Changing a nanobody against a Butyrivibrio N-acetyltransferase

The target was a RimJ/RimL family protein N-acetyltransferase from Butyrivibrio, or possibly one domain of it. Its binding site combined helix, strand and loop, with aromatic side chains among many charged ones. All structures and binding effects here were computed, and nothing was tested at the bench.

Target sequence: MKYDIVGKTIGLRKMKIDDCEKIVEWRNNERVRERYVYREKFSLEAQQKYYKEQVQTKNVFQYMICELNNNDRAIGSVVFKDYKLSDRQIEYGLFIGEDDTIGKGYGKETAQLSMELGFEKFEVDRIISSIFCDNIPSLVIHIKAGMLPCMILHDVECTDGERKDMIILEAKRKNT

Starting nanobody: EVQLVESGGGLVQAGGSLRLSCVASGIDGFLGAMAWYRQPPGNERDWVATISRRGTDYADSVKGRFTVSRDNAKNTLYLQMNSLEPEDTATYYCWDKVFEIWGQGTLVTVSS

Residues are numbered sequentially along each chain, without an antibody numbering scheme. At the start, the nanobody's first binding loop, CDR1, lay against target Tyr83, Leu85 and Glu123. CDR2 met target Glu120, Glu123, Asp125 and Arg173, while CDR3 reached target Lys14, Lys58, Phe61 and the stretch from Glu120 to Phe122. Every change was made in the nanobody, and each trial was compared with the parent sequence, meaning the best design up to then.

Trial 1 changed Arg53 to Glu in CDR2 and Lys97 to Gln in CDR3. Arg53 had formed a salt bridge with target Asp125 and packed against Glu123 and Arg173, despite the nearby positive charges of target Arg88 and Arg173. Lys97 had paired with target Glu120. Predicted affinity was lower, and the parent sequence stayed. The variant had no reliable pose, perhaps because both changes removed positive partners for the target's acidic residues.

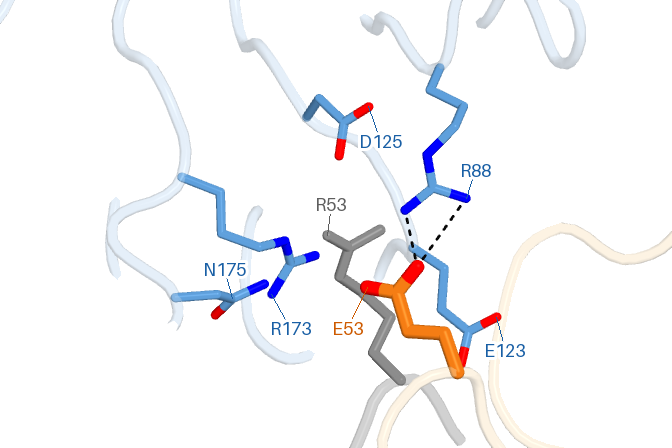
Arg53 to Glu near target Glu123, Asp125 and Arg173, with the old side chain gray, the new one orange and target residues blue. The close-ups each come from a single predicted structure, whose polar contacts are dashed; some don't hold up in repeat predictions, and the text doesn't count them.

Trial 2 changed Met34 to Gln, at a CDR1 position with no lasting target contact. Predicted affinity rose, and this variant became the parent sequence. Gln34 made no steady contact either, but nanobody Gly32 gained a backbone-to-backbone hydrogen bond with target Phe122, while Ala33 lost its bond to target Glu123. The effect was probably indirect, through the way the loop sat.

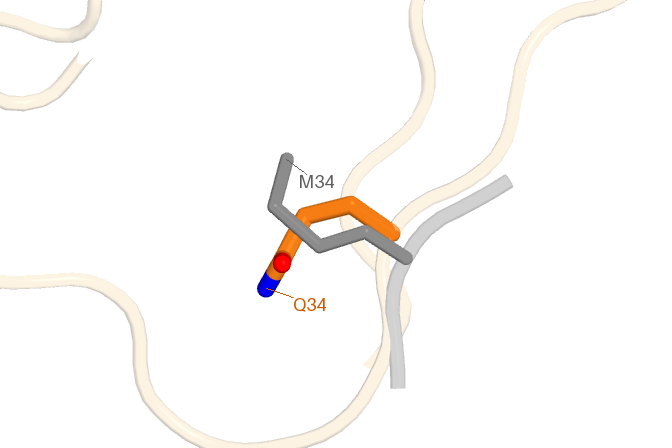
Met34 to Gln, with no target residue close enough to draw.

Trial 3 changed Leu31 to Thr in CDR1, where the leucine rested on target Tyr83 and Phe122. Predicted affinity was much lower, and Leu31 was retained. No dependable pose emerged. A shorter, more polar side chain probably covered these aromatic rings poorly.

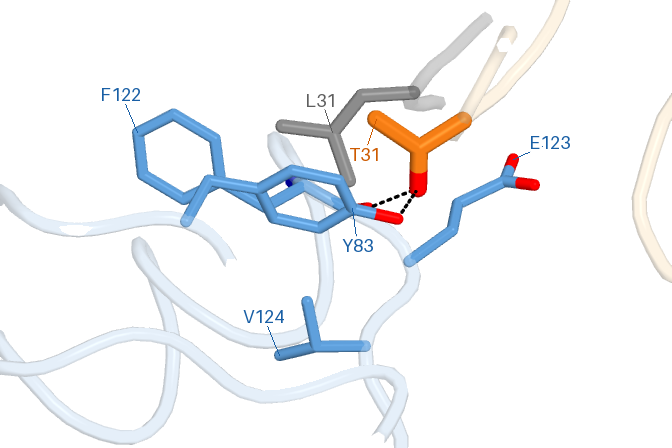
Leu31 to Thr beside target Tyr83 and Phe122.

Trial 4 changed Leu31 to Met, against those same rings, and Phe99 to Tyr in CDR3. Phe99 had packed against target Lys58 and Phe61 and hydrogen-bonded to Lys58 through its backbone. The pair gave higher predicted affinity and was carried forward. Met31 kept the leucine's contacts and also reached target Phe61, while Tyr99 behaved like the phenylalanine. Methionine's longer, flexible chain may have fitted the aromatic patch better, although neither change was tried alone.

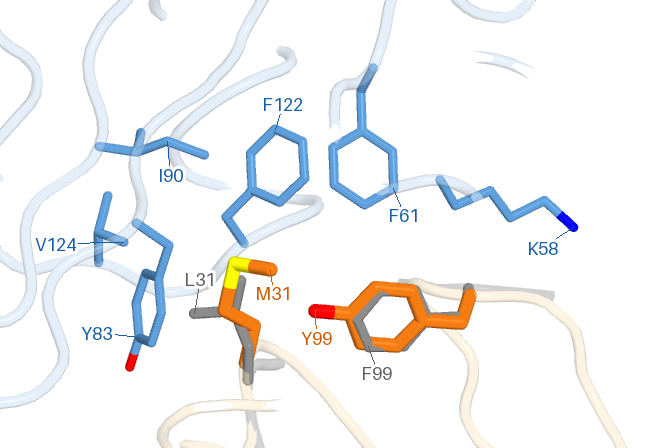
Leu31 to Met and Phe99 to Tyr among target Lys58, Phe61, Tyr83 and Phe122.

Trial 5 changed Met31 to Asp, replacing the side chain that lay on target Phe61, Tyr83 and Phe122. Predicted affinity fell sharply, so methionine stayed. The nanobody shifted, with Asp31 touching target Leu85 and forming a salt bridge with Arg88. Nanobody Gly32 lost its bond to target Phe122, and CDR2 rearranged its contacts with Glu123. New ion pairs apparently could not replace nonpolar packing on the rings.

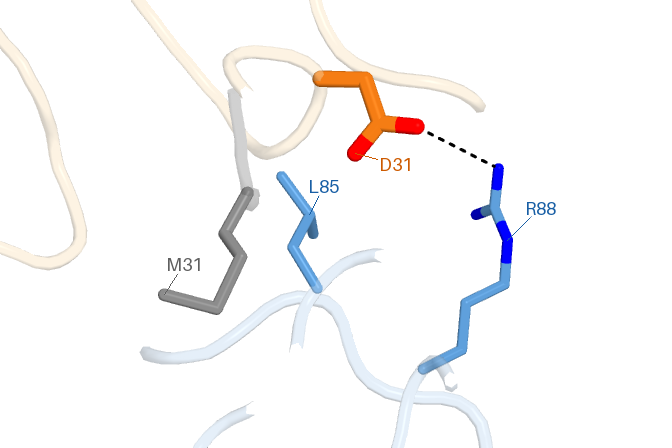
Met31 to Asp near target Leu85 and Arg88, with the old binder overlaid on the new pose.

Trial 6 changed Ser52 to Trp and Arg54 to Leu, both in CDR2. Ser52 had only grazed target Glu123, and Arg54 had no steady contact in this parent sequence. The variant had far lower predicted affinity and was dropped. Its placement was uncertain. Hydrophobic side chains may have been poor neighbours for target Glu120 and Glu123, or the tryptophan may have been too large.

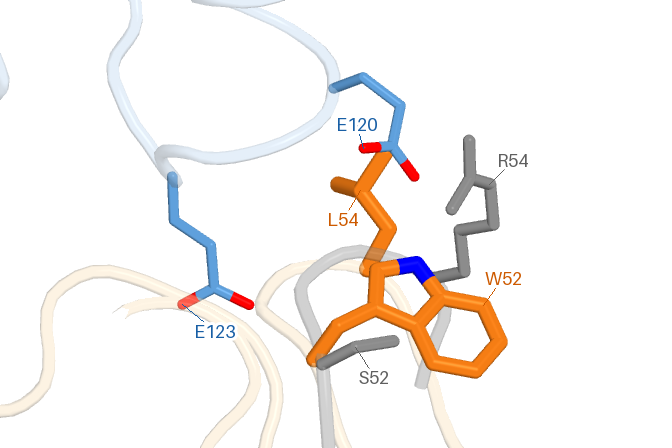
Ser52 to Trp and Arg54 to Leu near target Glu120 and Glu123.

Trial 7 changed Phe30 to Tyr in CDR1 and Tyr99 to Arg. The backbone of Phe30 had bonded to target Tyr83, and Tyr99 had lain against target Lys58 and Phe61. Predicted affinity was much lower, and neither change was kept. The complex could not be modelled with confidence. Arginine would have traded a ring for a positive charge beside target Lys58, a plausible cost, though Tyr30 may have contributed.

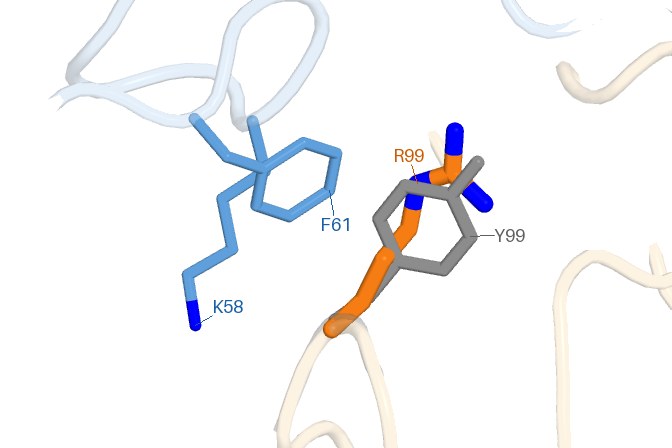
Tyr99 to Arg beside target Lys58 and Phe61.

Trial 8 changed Arg53 to Trp. The arginine had bonded to target Glu123 and paired with Asp125, while sitting against the like-charged Arg173. Predicted affinity was higher, and Trp53 entered the parent sequence. It packed against target Leu85, Arg88 and Glu123 and kept the backbone bond to Glu123. That glutamate also gained a hydrogen bond from nanobody Ser52 and a salt bridge from Arg54. Broad packing and relief of charge repulsion seemed to outweigh the lost pairing with Asp125.

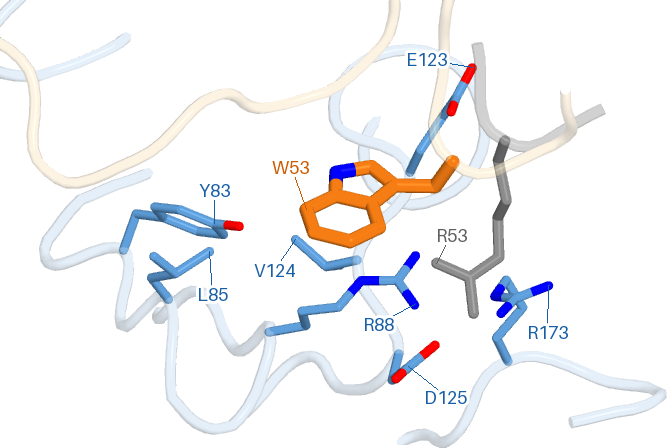
Arg53 to Trp among target Leu85, Arg88, Glu123, Asp125 and Arg173.

Trial 9 changed Ser52 to Leu and Tyr99 to Phe. Ser52 had hydrogen-bonded to target Glu123, and Tyr99 had packed against target Lys58 and Phe61. Together they lowered predicted affinity greatly and were set aside. Phe99 preserved the tyrosine's contacts, but Leu52 merely pressed against Glu123, and nanobody Arg54 lost its salt bridges to target Glu120 and Glu123. This pointed to disruption of the polar network by leucine, without isolating it.

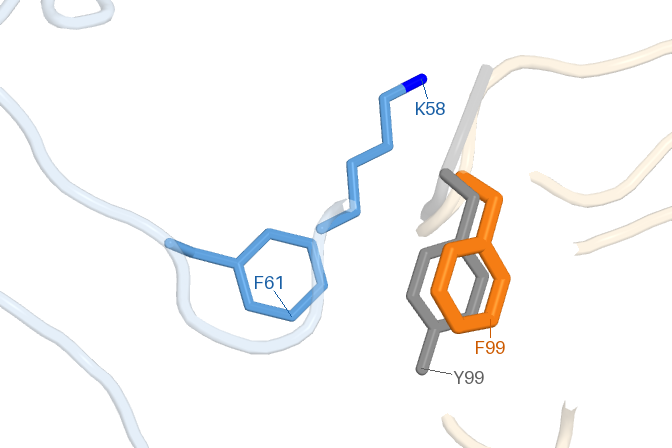
Tyr99 to Phe beside target Lys58 and Phe61.

Trial 10 changed Phe30 to Thr and Val98 to Asn. Phe30 had made its backbone bond to target Tyr83, while Val98, in CDR3, had nestled against target Phe61, Lys121 and Phe122 and bonded to Lys121 through its backbone. A large drop in predicted affinity left the parent sequence in place. No trustworthy pose was found. A polar amide probably suited the valine's greasy surroundings poorly, and losing the ring at position 30 may also have unsettled CDR1.

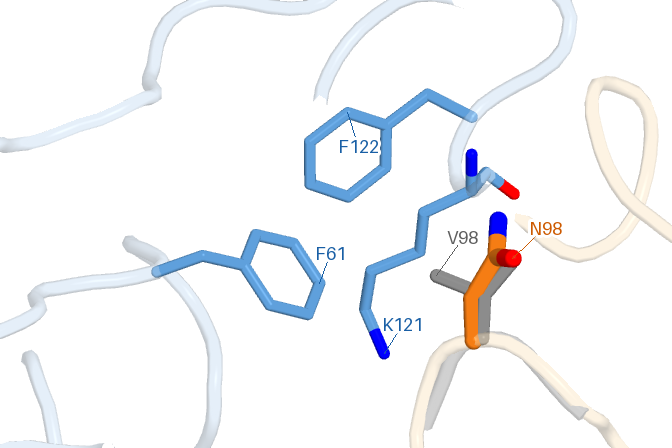
Val98 to Asn near target Phe61, Lys121 and Phe122, with the variant overlaid on the earlier design's pose.

Trial 11 changed Asp28 to Tyr and Gly32 to Arg, both in CDR1. Asp28 had brushed target Tyr83 and Leu85, and Gly32 had shared a backbone hydrogen bond with target Phe122. Predicted affinity was far lower, and the pair was discarded. The variant lacked a credible pose. With the backbones so close at position 32, there may have been no room for arginine.

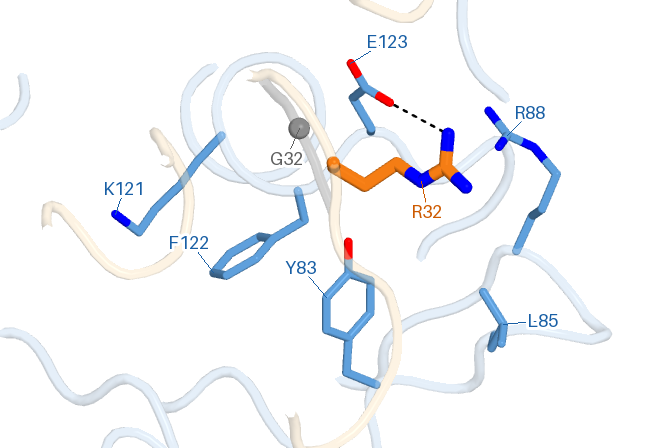
Gly32 to Arg near target Tyr83, Phe122 and Glu123.

Trial 12 changed Gly29 to Leu in CDR1 and Ile101 to Leu in CDR3. Gly29 had made only glancing contact with target Tyr83 and Leu85, as had Ile101 with target Lys58. Predicted affinity dropped steeply, and both original residues stayed. The pose was unreliable, which such faint contacts did not explain. CDR1 may have needed a backbone shape that glycine adopts easily.

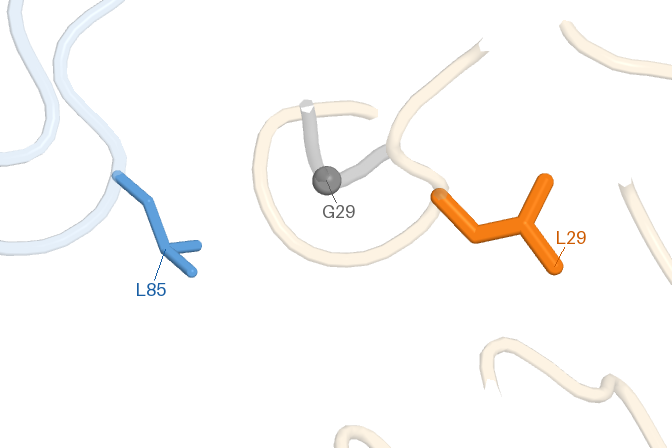
Gly29 to Leu beside target Leu85.

Trial 13 changed Asp28 to Tyr and Trp53 back to Arg. Asp28 had scarcely reached target Tyr83 and Leu85, whereas Trp53 had packed against target Leu85, Arg88 and Glu123. Predicted affinity came out higher, giving a new parent sequence. Tyr28 packed against target Asn59, Asp82 and Tyr83 and hydrogen-bonded to the backbones of Asn59 and Asp82. Nanobody Ile27 also reached Asn59, and Arg53 regained target Asp125. Nanobody Met31 and Gly32 let go of target Phe122, and Ser52 lost its bond to Glu123.

This design differed from that of trial 4 only by Tyr28, so the advance over that design belonged to the tyrosine, probably because it combined a broad ring with a hydrogen-bonding tip. That also made Arg32 the likelier problem in trial 11.

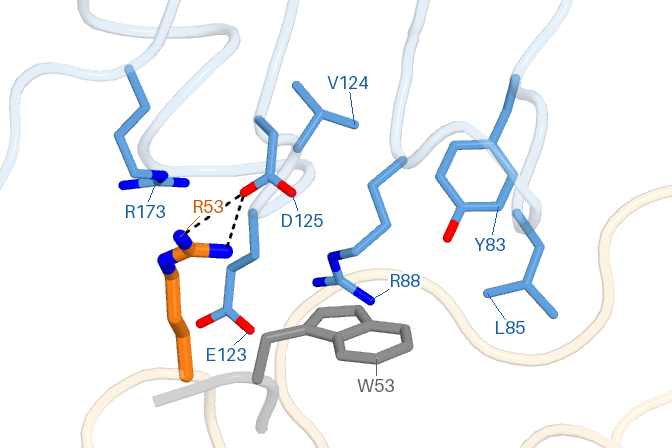
Trp53 to Arg among target Arg88, Glu123, Asp125 and Arg173.

Trial 14 changed Ile27 to Leu, at the CDR1 position touching target Asn59. Predicted affinity was essentially unchanged, and the parent sequence kept isoleucine. Leucine made the same contact, suggesting that the exact branching mattered little.

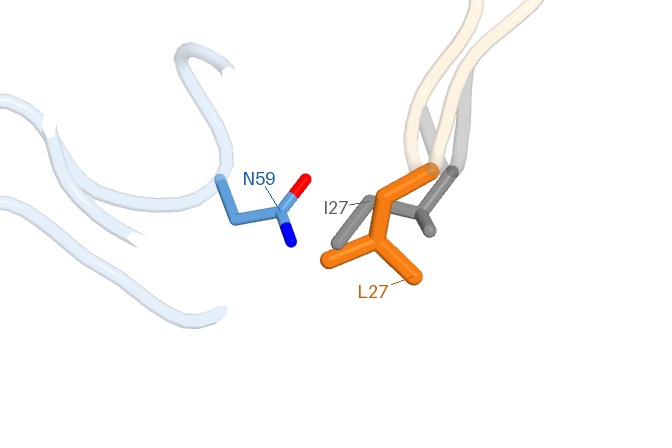
Ile27 to Leu beside target Asn59.

Trial 15 changed Tyr28 to Ser, replacing the ring that lay against target Asn59, Asp82 and Tyr83. Predicted affinity was much lower, and tyrosine was retained. Ser28 only skimmed target Leu85, and nanobody Ile27 lost Asn59, although Met31 and Gly32 recovered target Phe122. A hydroxyl alone seemed insufficient without the ring's reach and packing surface.

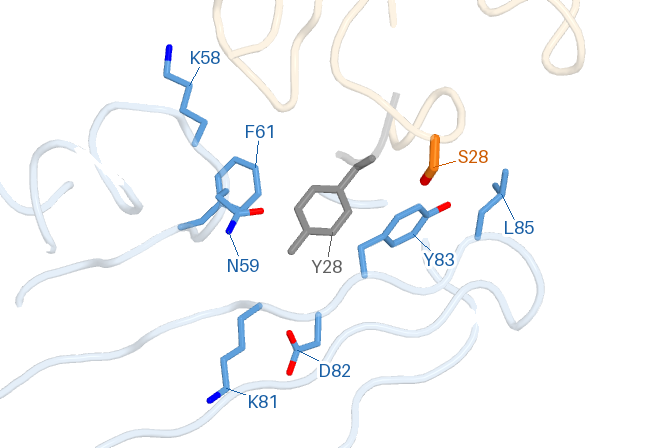
Tyr28 to Ser near target Asn59, Asp82, Tyr83 and Leu85.

Trial 16 changed Arg54 to Tyr, where the arginine now formed a salt bridge with target Glu120. This brought a large fall in predicted affinity, so Arg54 stayed. Tyr54 packed against target Glu123 and Arg173 and hydrogen-bonded to Arg173, but over in CDR1, Ile27 and Tyr28 lost target Asn59. The salt bridge may have helped to orient the whole nanobody.

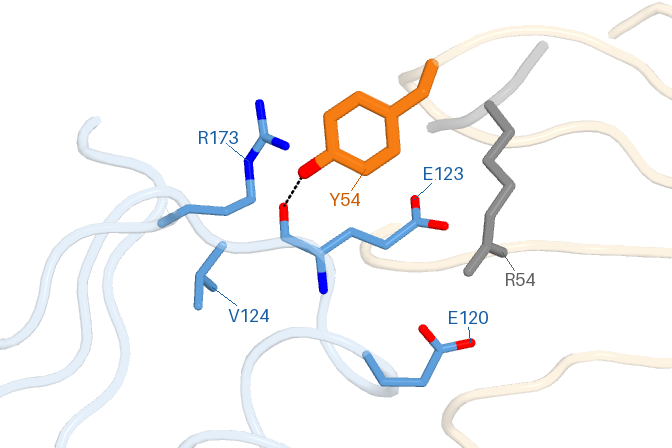
Arg54 to Tyr among target Glu120, Glu123 and Arg173.

Trial 17 changed Tyr99 to Lys, replacing the ring that rested on target Lys58 and Phe61. Predicted affinity was far lower, and the parent sequence stood. Lys99 touched Lys58 and bonded to it through the backbone, but no longer reached Phe61. As with arginine here, lost aromatic packing and a positive charge beside the target's lysine were the likely costs.

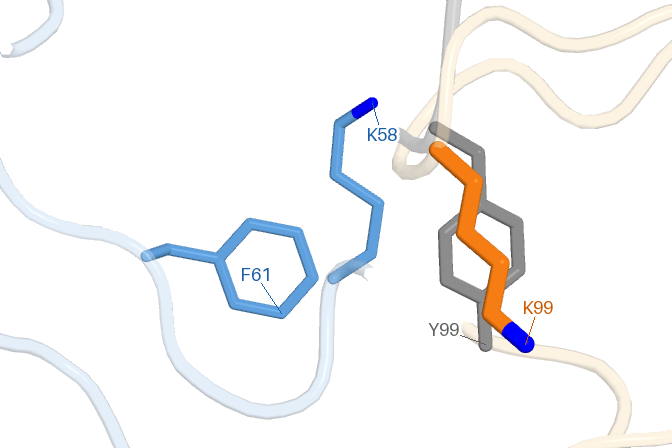
Tyr99 to Lys beside target Lys58 and Phe61.

The best design was that of trial 13, carrying Asp28 to Tyr, Leu31 to Met, Met34 to Gln and Phe99 to Tyr. Its interface was modelled with confidence, and its predicted affinity was much higher than the starting nanobody's.

Final nanobody: EVQLVESGGGLVQAGGSLRLSCVASGIYGFMGAQAWYRQPPGNERDWVATISRRGTDYADSVKGRFTVSRDNAKNTLYLQMNSLEPEDTATYYCWDKVYEIWGQGTLVTVSS

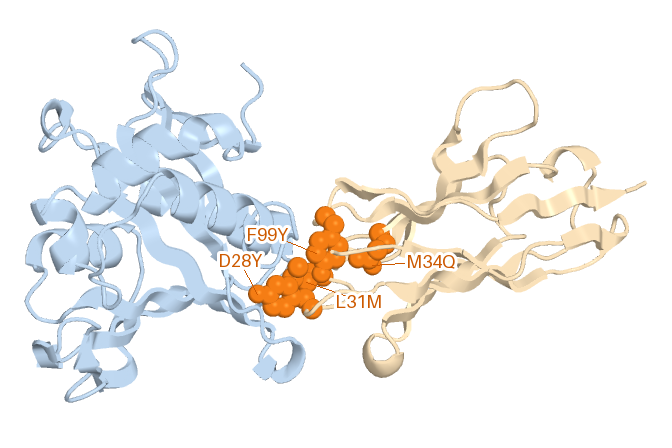
The final complex, with the target pale blue, the nanobody pale orange and side chains that differ from the start as orange spheres.

The predictions favored a binder that covered the target's aromatic patch and anchored itself on either side. In CDR1, that meant tyrosine at 28 against target Asn59, Asp82 and Tyr83, and a long nonpolar side chain at 31 against Phe61 and Tyr83. Isoleucine or leucine served at 27, and glutamine at 34 helped without steady contact. In CDR3, they favored valine at 98 on target Phe61 and Phe122, and an aromatic ring at 99 against Lys58 and Phe61.

Around this core, the preferred design paired nanobody Arg54 and Lys97 with target Glu120. Nanobody Glu100 paired with target Lys14 and Lys121, though it was never varied. Position 53 accepted either arginine, reaching target Asp125, or tryptophan, packing on Leu85 and Arg88; tryptophan did better in the direct comparison and was never combined with Tyr28 in a variant that kept Gly32.

The predictions argued against a small side chain at 28, short polar or acidic ones at 31, tyrosine at 54 and positive charge at 99. On weaker evidence from paired changes, they also disfavored bulk at Gly29, Gly32 and Ser52, replacing Phe30, a polar residue at 98, and combining an acid at 53 with loss of the charge at 97.